User: How does a small protein cover a helical surface where greasy side chains lie among charged and polar ones, without burying a charge that has no partner? My target is a DUF6988 family protein from Vibrio, possibly one domain of it, and my binder is a 79-residue minibinder.

Target: MTTIEKSFELSKDISKSLEGLTTSSDDKLLFPGLFHSLVIEHHRSIIVLCERQLYSSAASLIRPVFESYVKGLWFAEFAEESDFEKLRNDEFNKEFFKLVNALDKKIIMALKQQKNDIGLI

Starting binder: NFARFFKNLYDWLVDRIQKKVSSKEIKKEAEKVIKSSDNFEEQIDALSELLKVAQERADDDEDAFKVLSFLLYYLLILL

Co-folded model of the target and the binder:
Amino acid sequence: MTTIEKSFELSKDISKSLEGLTTSSDDKLLFPGLFHSLVIEHHRSIIVLCERQLYSSAASLIRPVFESYVKGLWFAEFAEESDFEKLRNDEFNKEFFKLVNALDKKIIMALKQQKNDIGLI
Amino acid sequence: NFARFFKNLYDWLVDRIQKKVSSKEIKKEAEKVIKSSDNFEEQIDALSELLKVAQERADDDEDAFKVLSFLLYYLLILL
Repeated sequence: MTTIEKSFELSKDISKSLEGLTTSSDDKLLFPGLFHSLVIEHHRSIIVLCERQLYSSAASLIRPVFESYVKGLWFAEFAEESDFEKLRNDEFNKEFFKLVNALDKKIIMALKQQKNDIGLI
Repeated sequence: NFARFFKNLYDWLVDRIQKKVSSKEIKKEAEKVIKSSDNFEEQIDALSELLKVAQERADDDEDAFKVLSFLLYYLLILL
């Protein structure tokens, strides 16, 4: 089995694991799982398009992959009940760069606390 | 800049697994992925094994989500 075929099989297995999360009644698992499922869908689409030598079309999906991944993490880590309500009503409209900046800030703070907890700073 | 963001994101994803996931077996397989950095085929094989172990040993869906997020990071950067 080629490395590309192994990568495709891994993405299929990840998608199967995500199906368990997307049947959850807990919004904090359901919606991040749905965004992660979009990551996989776009990733598979890129592979299929590249196999058919449609490279410009494949490239157009790279940003959607990144955006879906960031949204999945943002909803898992930051979203409050009102954010989930807005998402369900198609009213969630926070600008993407604000999601990235919020996630980045939390990541930096968490990594600093890790260092303090083990006494390296 | 995006390079710094992705580096910090990776470190954070690793930290979440090492500190928040309860299963020792998942943590062990994740460490193998972290150490497999120079061989694409070896990375894919290690990621596949981590997923298999997580499917068997994750204590709850939150732990499974943390592992899945880590696996997806690798798919993202391989594009």

Reply: It has to match the surface patch by patch, with hydrocarbon against hydrocarbon and polar groups paired or left in water. Every structure and outcome here is a computer prediction of binding, and none is measured. Each round is compared with the baseline, the best design so far.

User: What does R4Y/L47V/S69N do to the binder?

Reply: Binder R4 forms a salt bridge with target D104, L47 rests on target L10, and S69 hydrogen-bonds to target H36 and Y69. The modelled interface deteriorates sharply. No reliable pose emerges, so the new contacts are unknown. Asparagine may fit poorly in serine's small space, but any of the substitutions could be responsible.

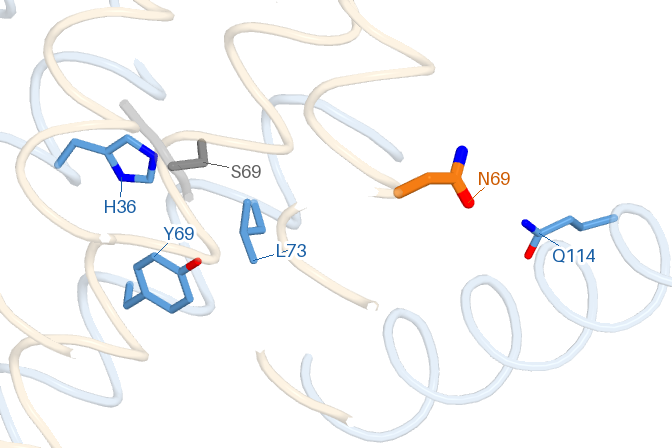
S69N overlaid on the earlier pose, with the old side chain gray, the new one orange, and target residues including H36 and Y69 blue. In every panel, a dashed line is a polar contact in that particular model; the description keeps to bonds found in a majority of the models.

User: What about N8R/L13Y, both in helix 1?

Reply: Binder N8 lies against target L111, while L13 grazes target Y69. The modelled interface deteriorates, and the pair is dropped. R8 bridges to target D104 and touches I108 and L111, and Y13 hydrogen-bonds to target Y69. These contacts look favorable and do not explain the loss.

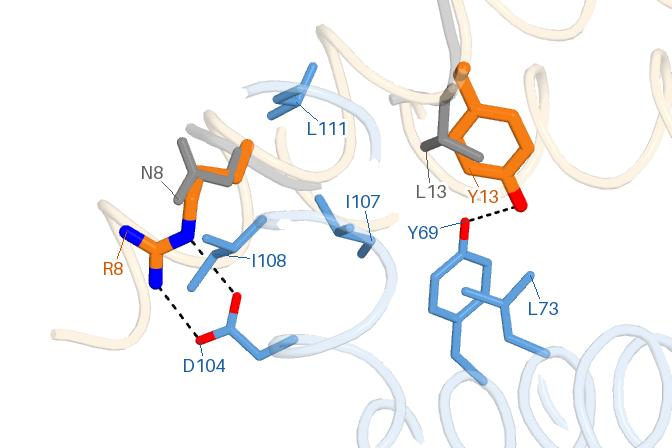
N8R/L13Y with target Y69, D104, I108 and L111.

User: And L47R/L75Y/L79F?

Reply: Binder L47 meets target L10, L75 meets target S11, I14 and H43, and the terminal L79 meets target H43, I46 and V65. Here the modelled interface deteriorates badly, leaving no dependable pose. A charge and two rings may be too much for a largely nonpolar surface fitted by leucines.

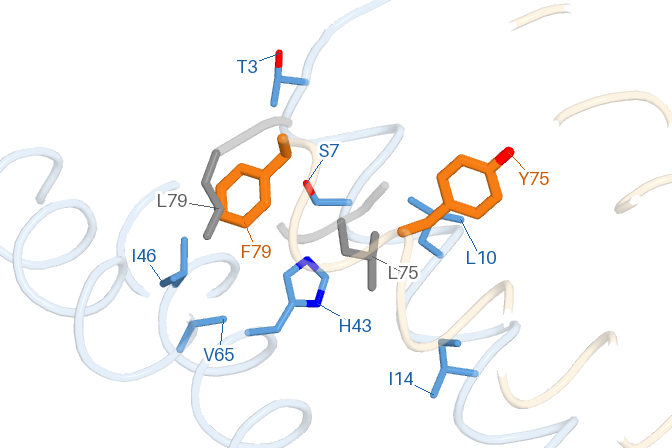
L75Y/L79F with target I14, H43, I46 and V65.

User: How does K19R/D45E/L68K fare?

Reply: Binder K19 touches target Q114, D45 pairs with target K6, and L68 in helix 4 sits on target S17 and L18. There is a large deterioration in the modelled interface, and the binder's placement becomes uncertain. Two substitutions preserve charge, so lysine beside target L18 is the likeliest cause, though it is not isolated.

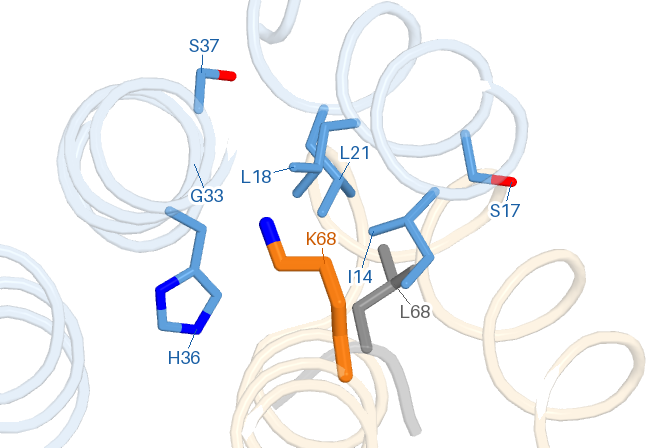
L68K overlaid on the earlier pose, near target S17, L18 and L21.

User: What happens with D15S/Y73F?

Reply: Binder D15 hydrogen-bonds to target Q114, and Y73 brushes target Y69. The modelled interface is essentially unchanged, so the starting design remains the baseline. S15 keeps the hydrogen bond and F73 settles against target Y69, while binder W12 loses target L73. Gain and loss may cancel.

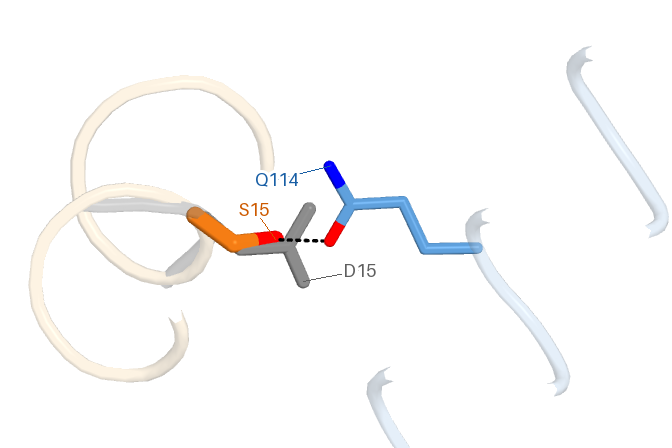
D15S with target Q114.

User: And F40M/E41A/L51F, along helix 3?

Reply: Binder F40 rests on target T3, E41 pairs with target K6, and L51 covers target D13 and I14. The modelled interface deteriorates severely, with no trustworthy pose. Alanine cannot keep the salt bridge, and phenylalanine may crowd the target helix, but their effects cannot be separated.

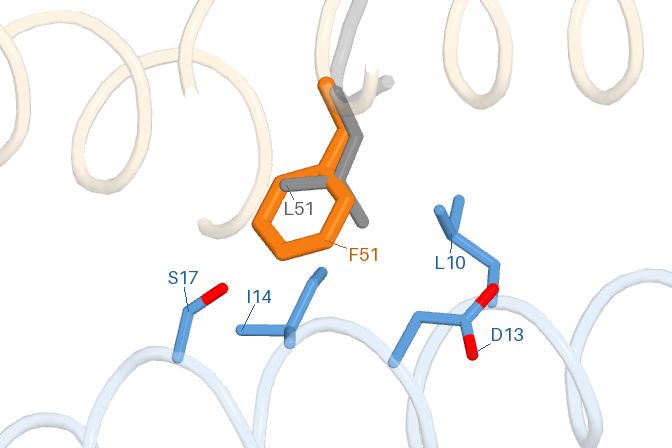
L51F with target L10, D13, I14 and S17.

User: What does F6M/L72I/L76I do?

Reply: Binder F6 touches target F66. In helix 4, L72 sits among target I14, H36, I40 and Y69, and L76 meets target V65 and Y69. The modelled interface improves, and this becomes the baseline. Those contacts persist, both isoleucines also reach target V39, and binder Y73 closes onto target Y69. Branching nearer the backbone may suit this hydrophobic patch, although M6 could contribute too.

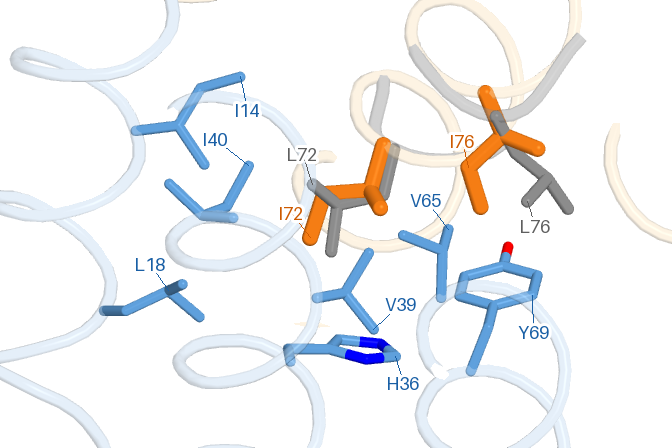
L72I/L76I with target I14, V39, V65 and Y69.

User: How about L13A/L51N/L75A?

Reply: Binder L13 skims target Y69, L51 covers target D13 and I14, and L75 now meets target L10, I14 and H43. The modelled interface deteriorates steeply. A13 has no stable contact, N51 hydrogen-bonds to target S17 and the D13 backbone, and A75 hardly reaches target H43. Binder L71 also loses target I14, among other shifts. The new hydrogen bonds probably cannot repay the lost hydrophobic burial.

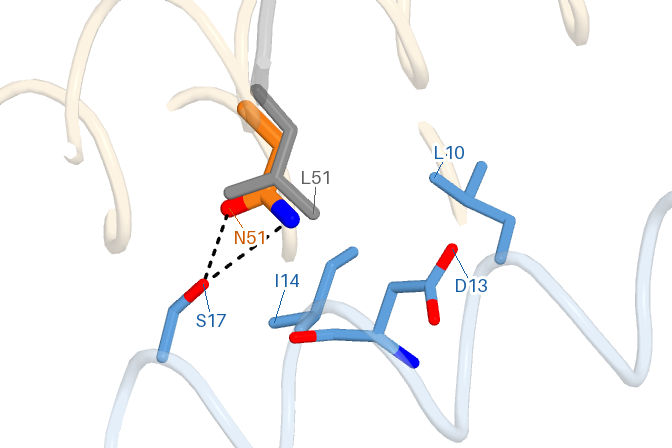
L51N with target D13, I14 and S17.

User: And F65D/I72F?

Reply: Binder F65 nestles among target L21, P32, H36 and A76, and I72 among target I14, H36, V39, I40 and Y69. This round brings a large deterioration of the modelled interface, with no credible pose. Plausibly, aspartate puts a charge in a greasy pocket while phenylalanine overfills the neighboring one.

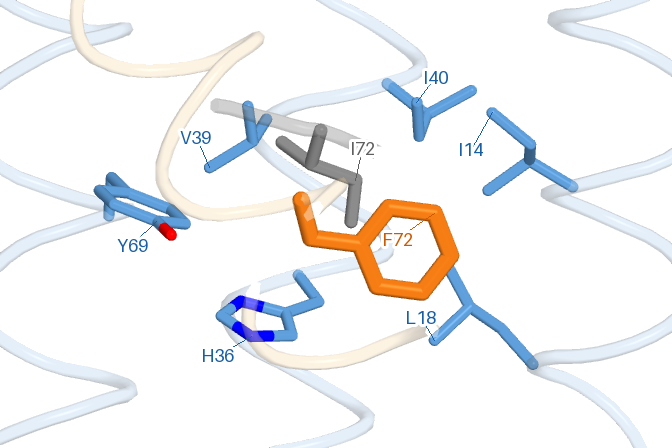
I72F overlaid on the earlier pose, among target I14, H36, V39, I40 and Y69.

User: What about L13Y/I44L?

Reply: Binder L13 only brushes target Y69, and I44 lies against target K6 and S7. The modelled interface deteriorates heavily, and the pose is too uncertain to read. L13Y has now appeared in two losing variants, which casts suspicion on the tyrosine without proving it responsible.

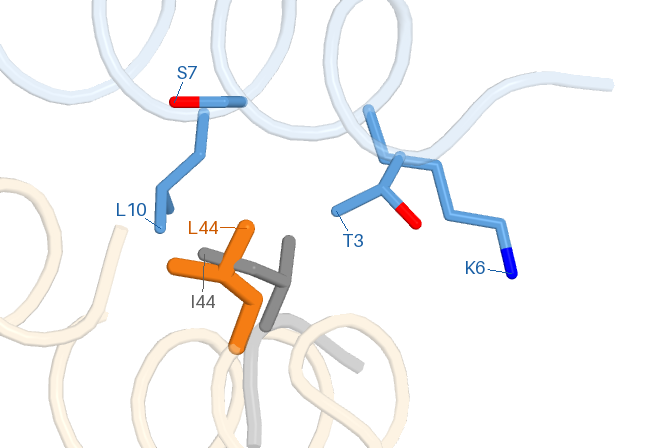
I44L overlaid on the earlier pose, beside target T3, K6, S7 and L10.

User: What comes of N8R/K35E/F40P?

Reply: Binder N8 touches target L111, K35 in helix 2 has no regular target partner, and F40 rests on target T3. With these the modelled interface improves, and all three enter the baseline. R8 lies along target I108 and L111 and forms a salt bridge with D104, which binder R4 gives up. E35 stays off the interface, and P40 just grazes target T3. Arginine's long stem and charged tip may suit this mixed patch, but N8R also appeared in a losing pair, so its companions seem to matter.

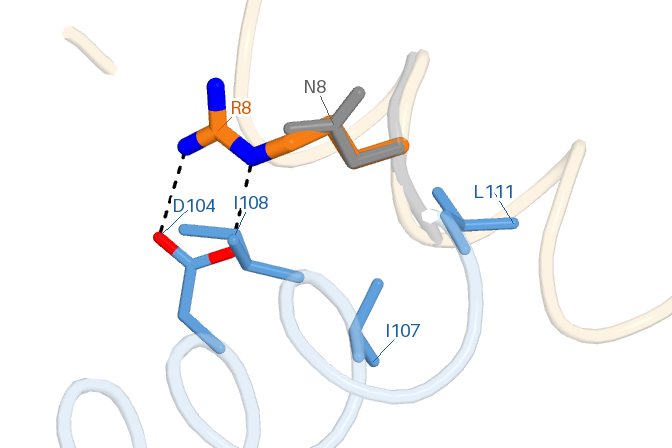
N8R with target D104, I108 and L111.

User: And E41V/L68Q?

Reply: In this baseline, binder E41 only skims target M1, T3 and K6, while L68 sits on target S17 and L18. The modelled interface deteriorates greatly. V41 touches target K6, and Q68 hydrogen-bonds to target S17 while still touching L18. However, binder Q55 loses its own bond to S17, and binder L9 loses target Y69. Glutamine may merely displace an existing partner while making the patch more polar.

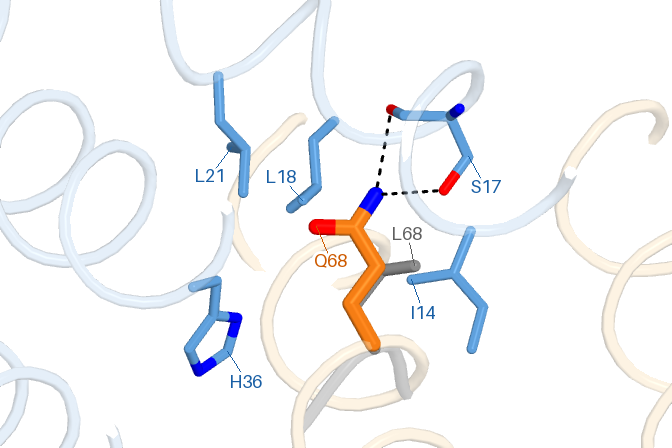
L68Q with target S17, L18 and L21.

User: How does R8A/I76W fare?

Reply: Binder R8 engages target D104, I108 and L111, and I76 fits against target V39, V65 and Y69. A sharp deterioration of the modelled interface follows, without a settled pose. Alanine cannot make the salt bridge, and tryptophan is probably too large for isoleucine's place.

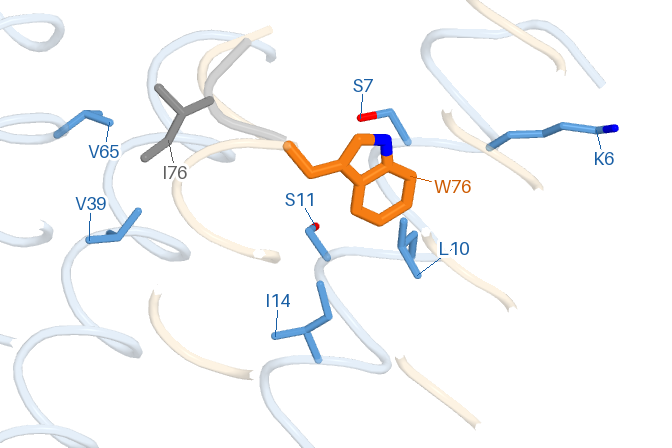
I76W overlaid on the earlier pose, with target L10, I14, V39 and V65.

User: What about D15G/P40N?

Reply: Binder D15 hydrogen-bonds to target Q114, and P40 lightly touches target T3. The modelled interface deteriorates by a wide margin. G15 has no lasting contact, N40 still only grazes target T3, and binder L75 loses target L10. These changes seem small for such a loss, though glycine may also loosen helix 1.

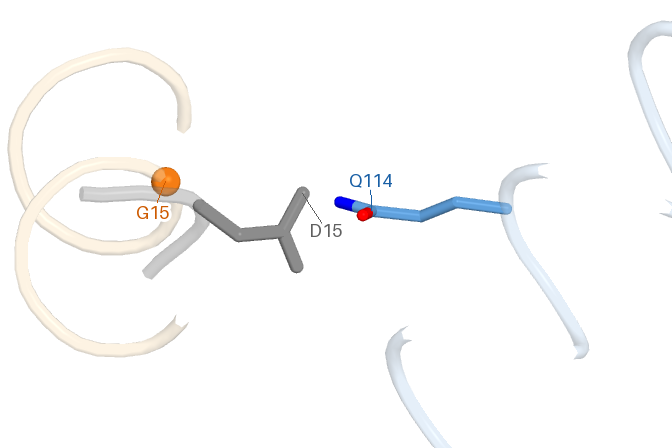
D15G with target Q114.

User: And F65T/L68I/I76W, all in helix 4?

Reply: Binder F65 occupies the pocket of target L21, P32, H36 and A76, L68 meets target S17 and L18, and I76 meets target V39, V65 and Y69. The modelled interface deteriorates drastically. T65 and I68 make no steady contact, while W76 lands elsewhere, hydrogen-bonding to target S7 and touching L10, S11, I14 and H43. Removing one ring and adding another farther along seems to displace the helix.

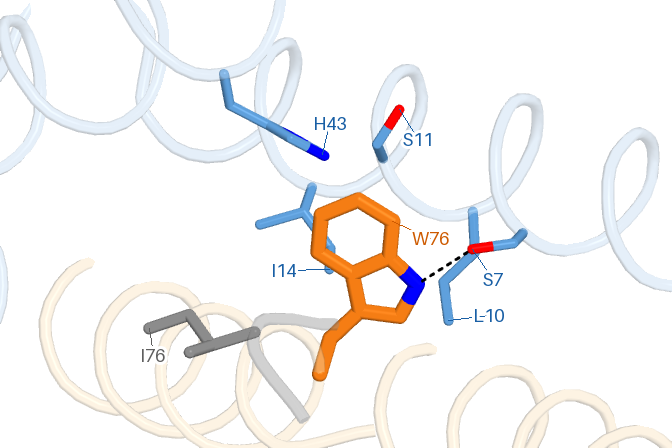
I76W with target S7, L10, S11, I14 and H43, the old binder overlaid on the new pose.

User: What does D15M/I44L do?

Reply: Binder D15 hydrogen-bonds to target Q114, and I44 currently touches target T3, K6, S7 and L10. The modelled interface improves, so both substitutions join the baseline. M15 lies against target A110 and Q114, and L44 keeps target T3, K6 and S7. Methionine may help by adding nonpolar contact and favoring a helix, though neither substitution is tested alone. Evidently I44L can be tolerated, which strengthens the case against L13Y.

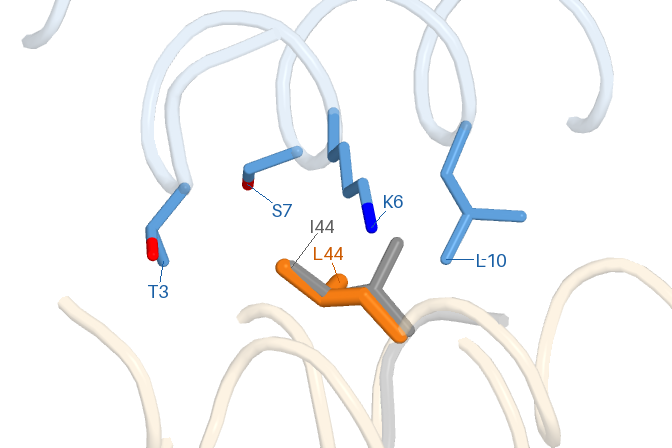
I44L with target T3, K6, S7 and L10.

User: How about F2L/E41S/I72Y?

Reply: Binder F2 rests on target F66, E41 now pairs with target K6, and I72 sits among target I14, H36, V39, I40 and Y69. The modelled interface deteriorates strongly. Each new residue keeps the same partners, although S41 offers a hydrogen bond in place of the salt bridge. Binder F65 loses target L21, and L75 loses target S11 and I14, suggesting that tyrosine pries its helix away.

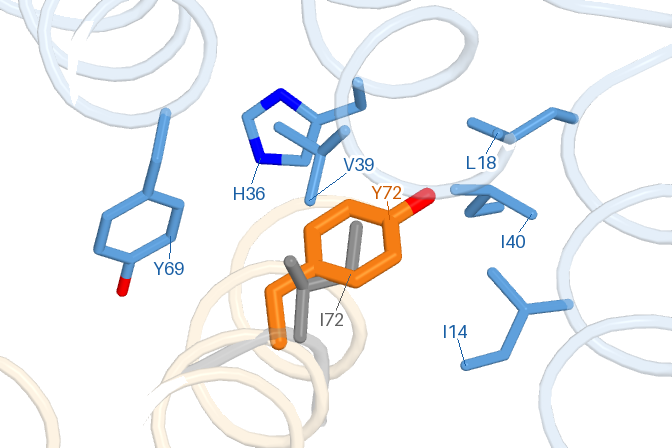
I72Y with target I14, H36, V39, I40 and Y69.

User: And E41D/D61P/L68I?

Reply: Binder E41 pairs with target K6, D61 touches target L21 and L29, and L68 covers target S17 and L18. The modelled interface holds about level, and the baseline stays. D41 keeps the salt bridge and hydrogen-bonds to target T3, P61 retains only target L29, and I68 keeps leucine's partners, while binder M6 loses target F66. Preserving the acid at 41 and the hydrocarbon at 68 probably explains the tolerance.

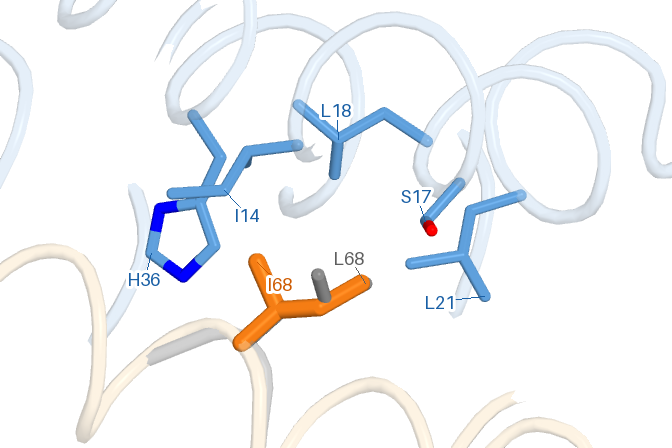
L68I with target S17, L18 and L21.

User: Which design comes out best?

Reply: The one carrying F6M/N8R/D15M/K35E/F40P/I44L/L72I/L76I. Its modelled interface is greatly improved over the start and is predicted with confidence.

Final binder: NFARFMKRLYDWLVMRIQKKVSSKEIKKEAEKVIESSDNPEEQLDALSELLKVAQERADDDEDAFKVLSFLIYYLIILL

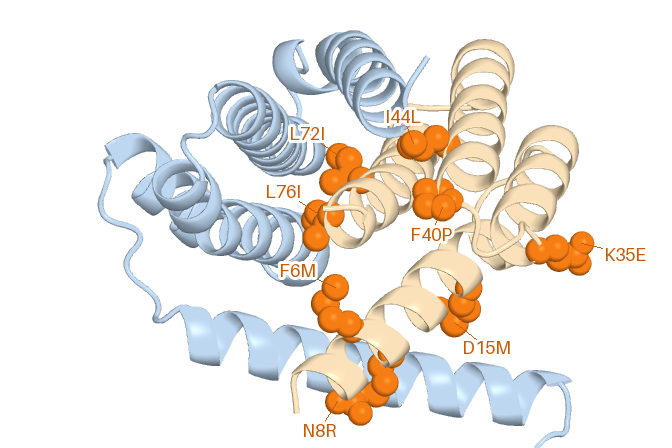
The final complex, with the target pale blue, the binder pale orange, and side chains that differ from the start as orange spheres.

User: So what does this target want from a binder?

Reply: The predictions favor a closely fitted hydrophobic face on binder helix 4. That means an aromatic F65 by target L21 and P32, leucine or isoleucine at 68, isoleucines at 72 and 76 against target V39 and Y69, and leucines at 75 and 79 by target H43. The small binder S69 supplies hydrogen bonds within this face.

On helix 3, they favor leucines at 44, 47 and 51 along the target's first helix, acids at 41 and 45 for target K6, and Q55 for target S17. On helix 1, F2, F5 and M6 gather on target F66, L9 and W12 cover target I107, R8 pairs with target D104, and M15 reaches target A110.

Because the substitutions come in groups, advice on any single position is an inference. With that limit, the predictions favor avoiding aromatic rings at binder 13, 72 and 76, polar or charged residues at 47, 51, 65 and 68, large size changes at 75, and glycine at 15.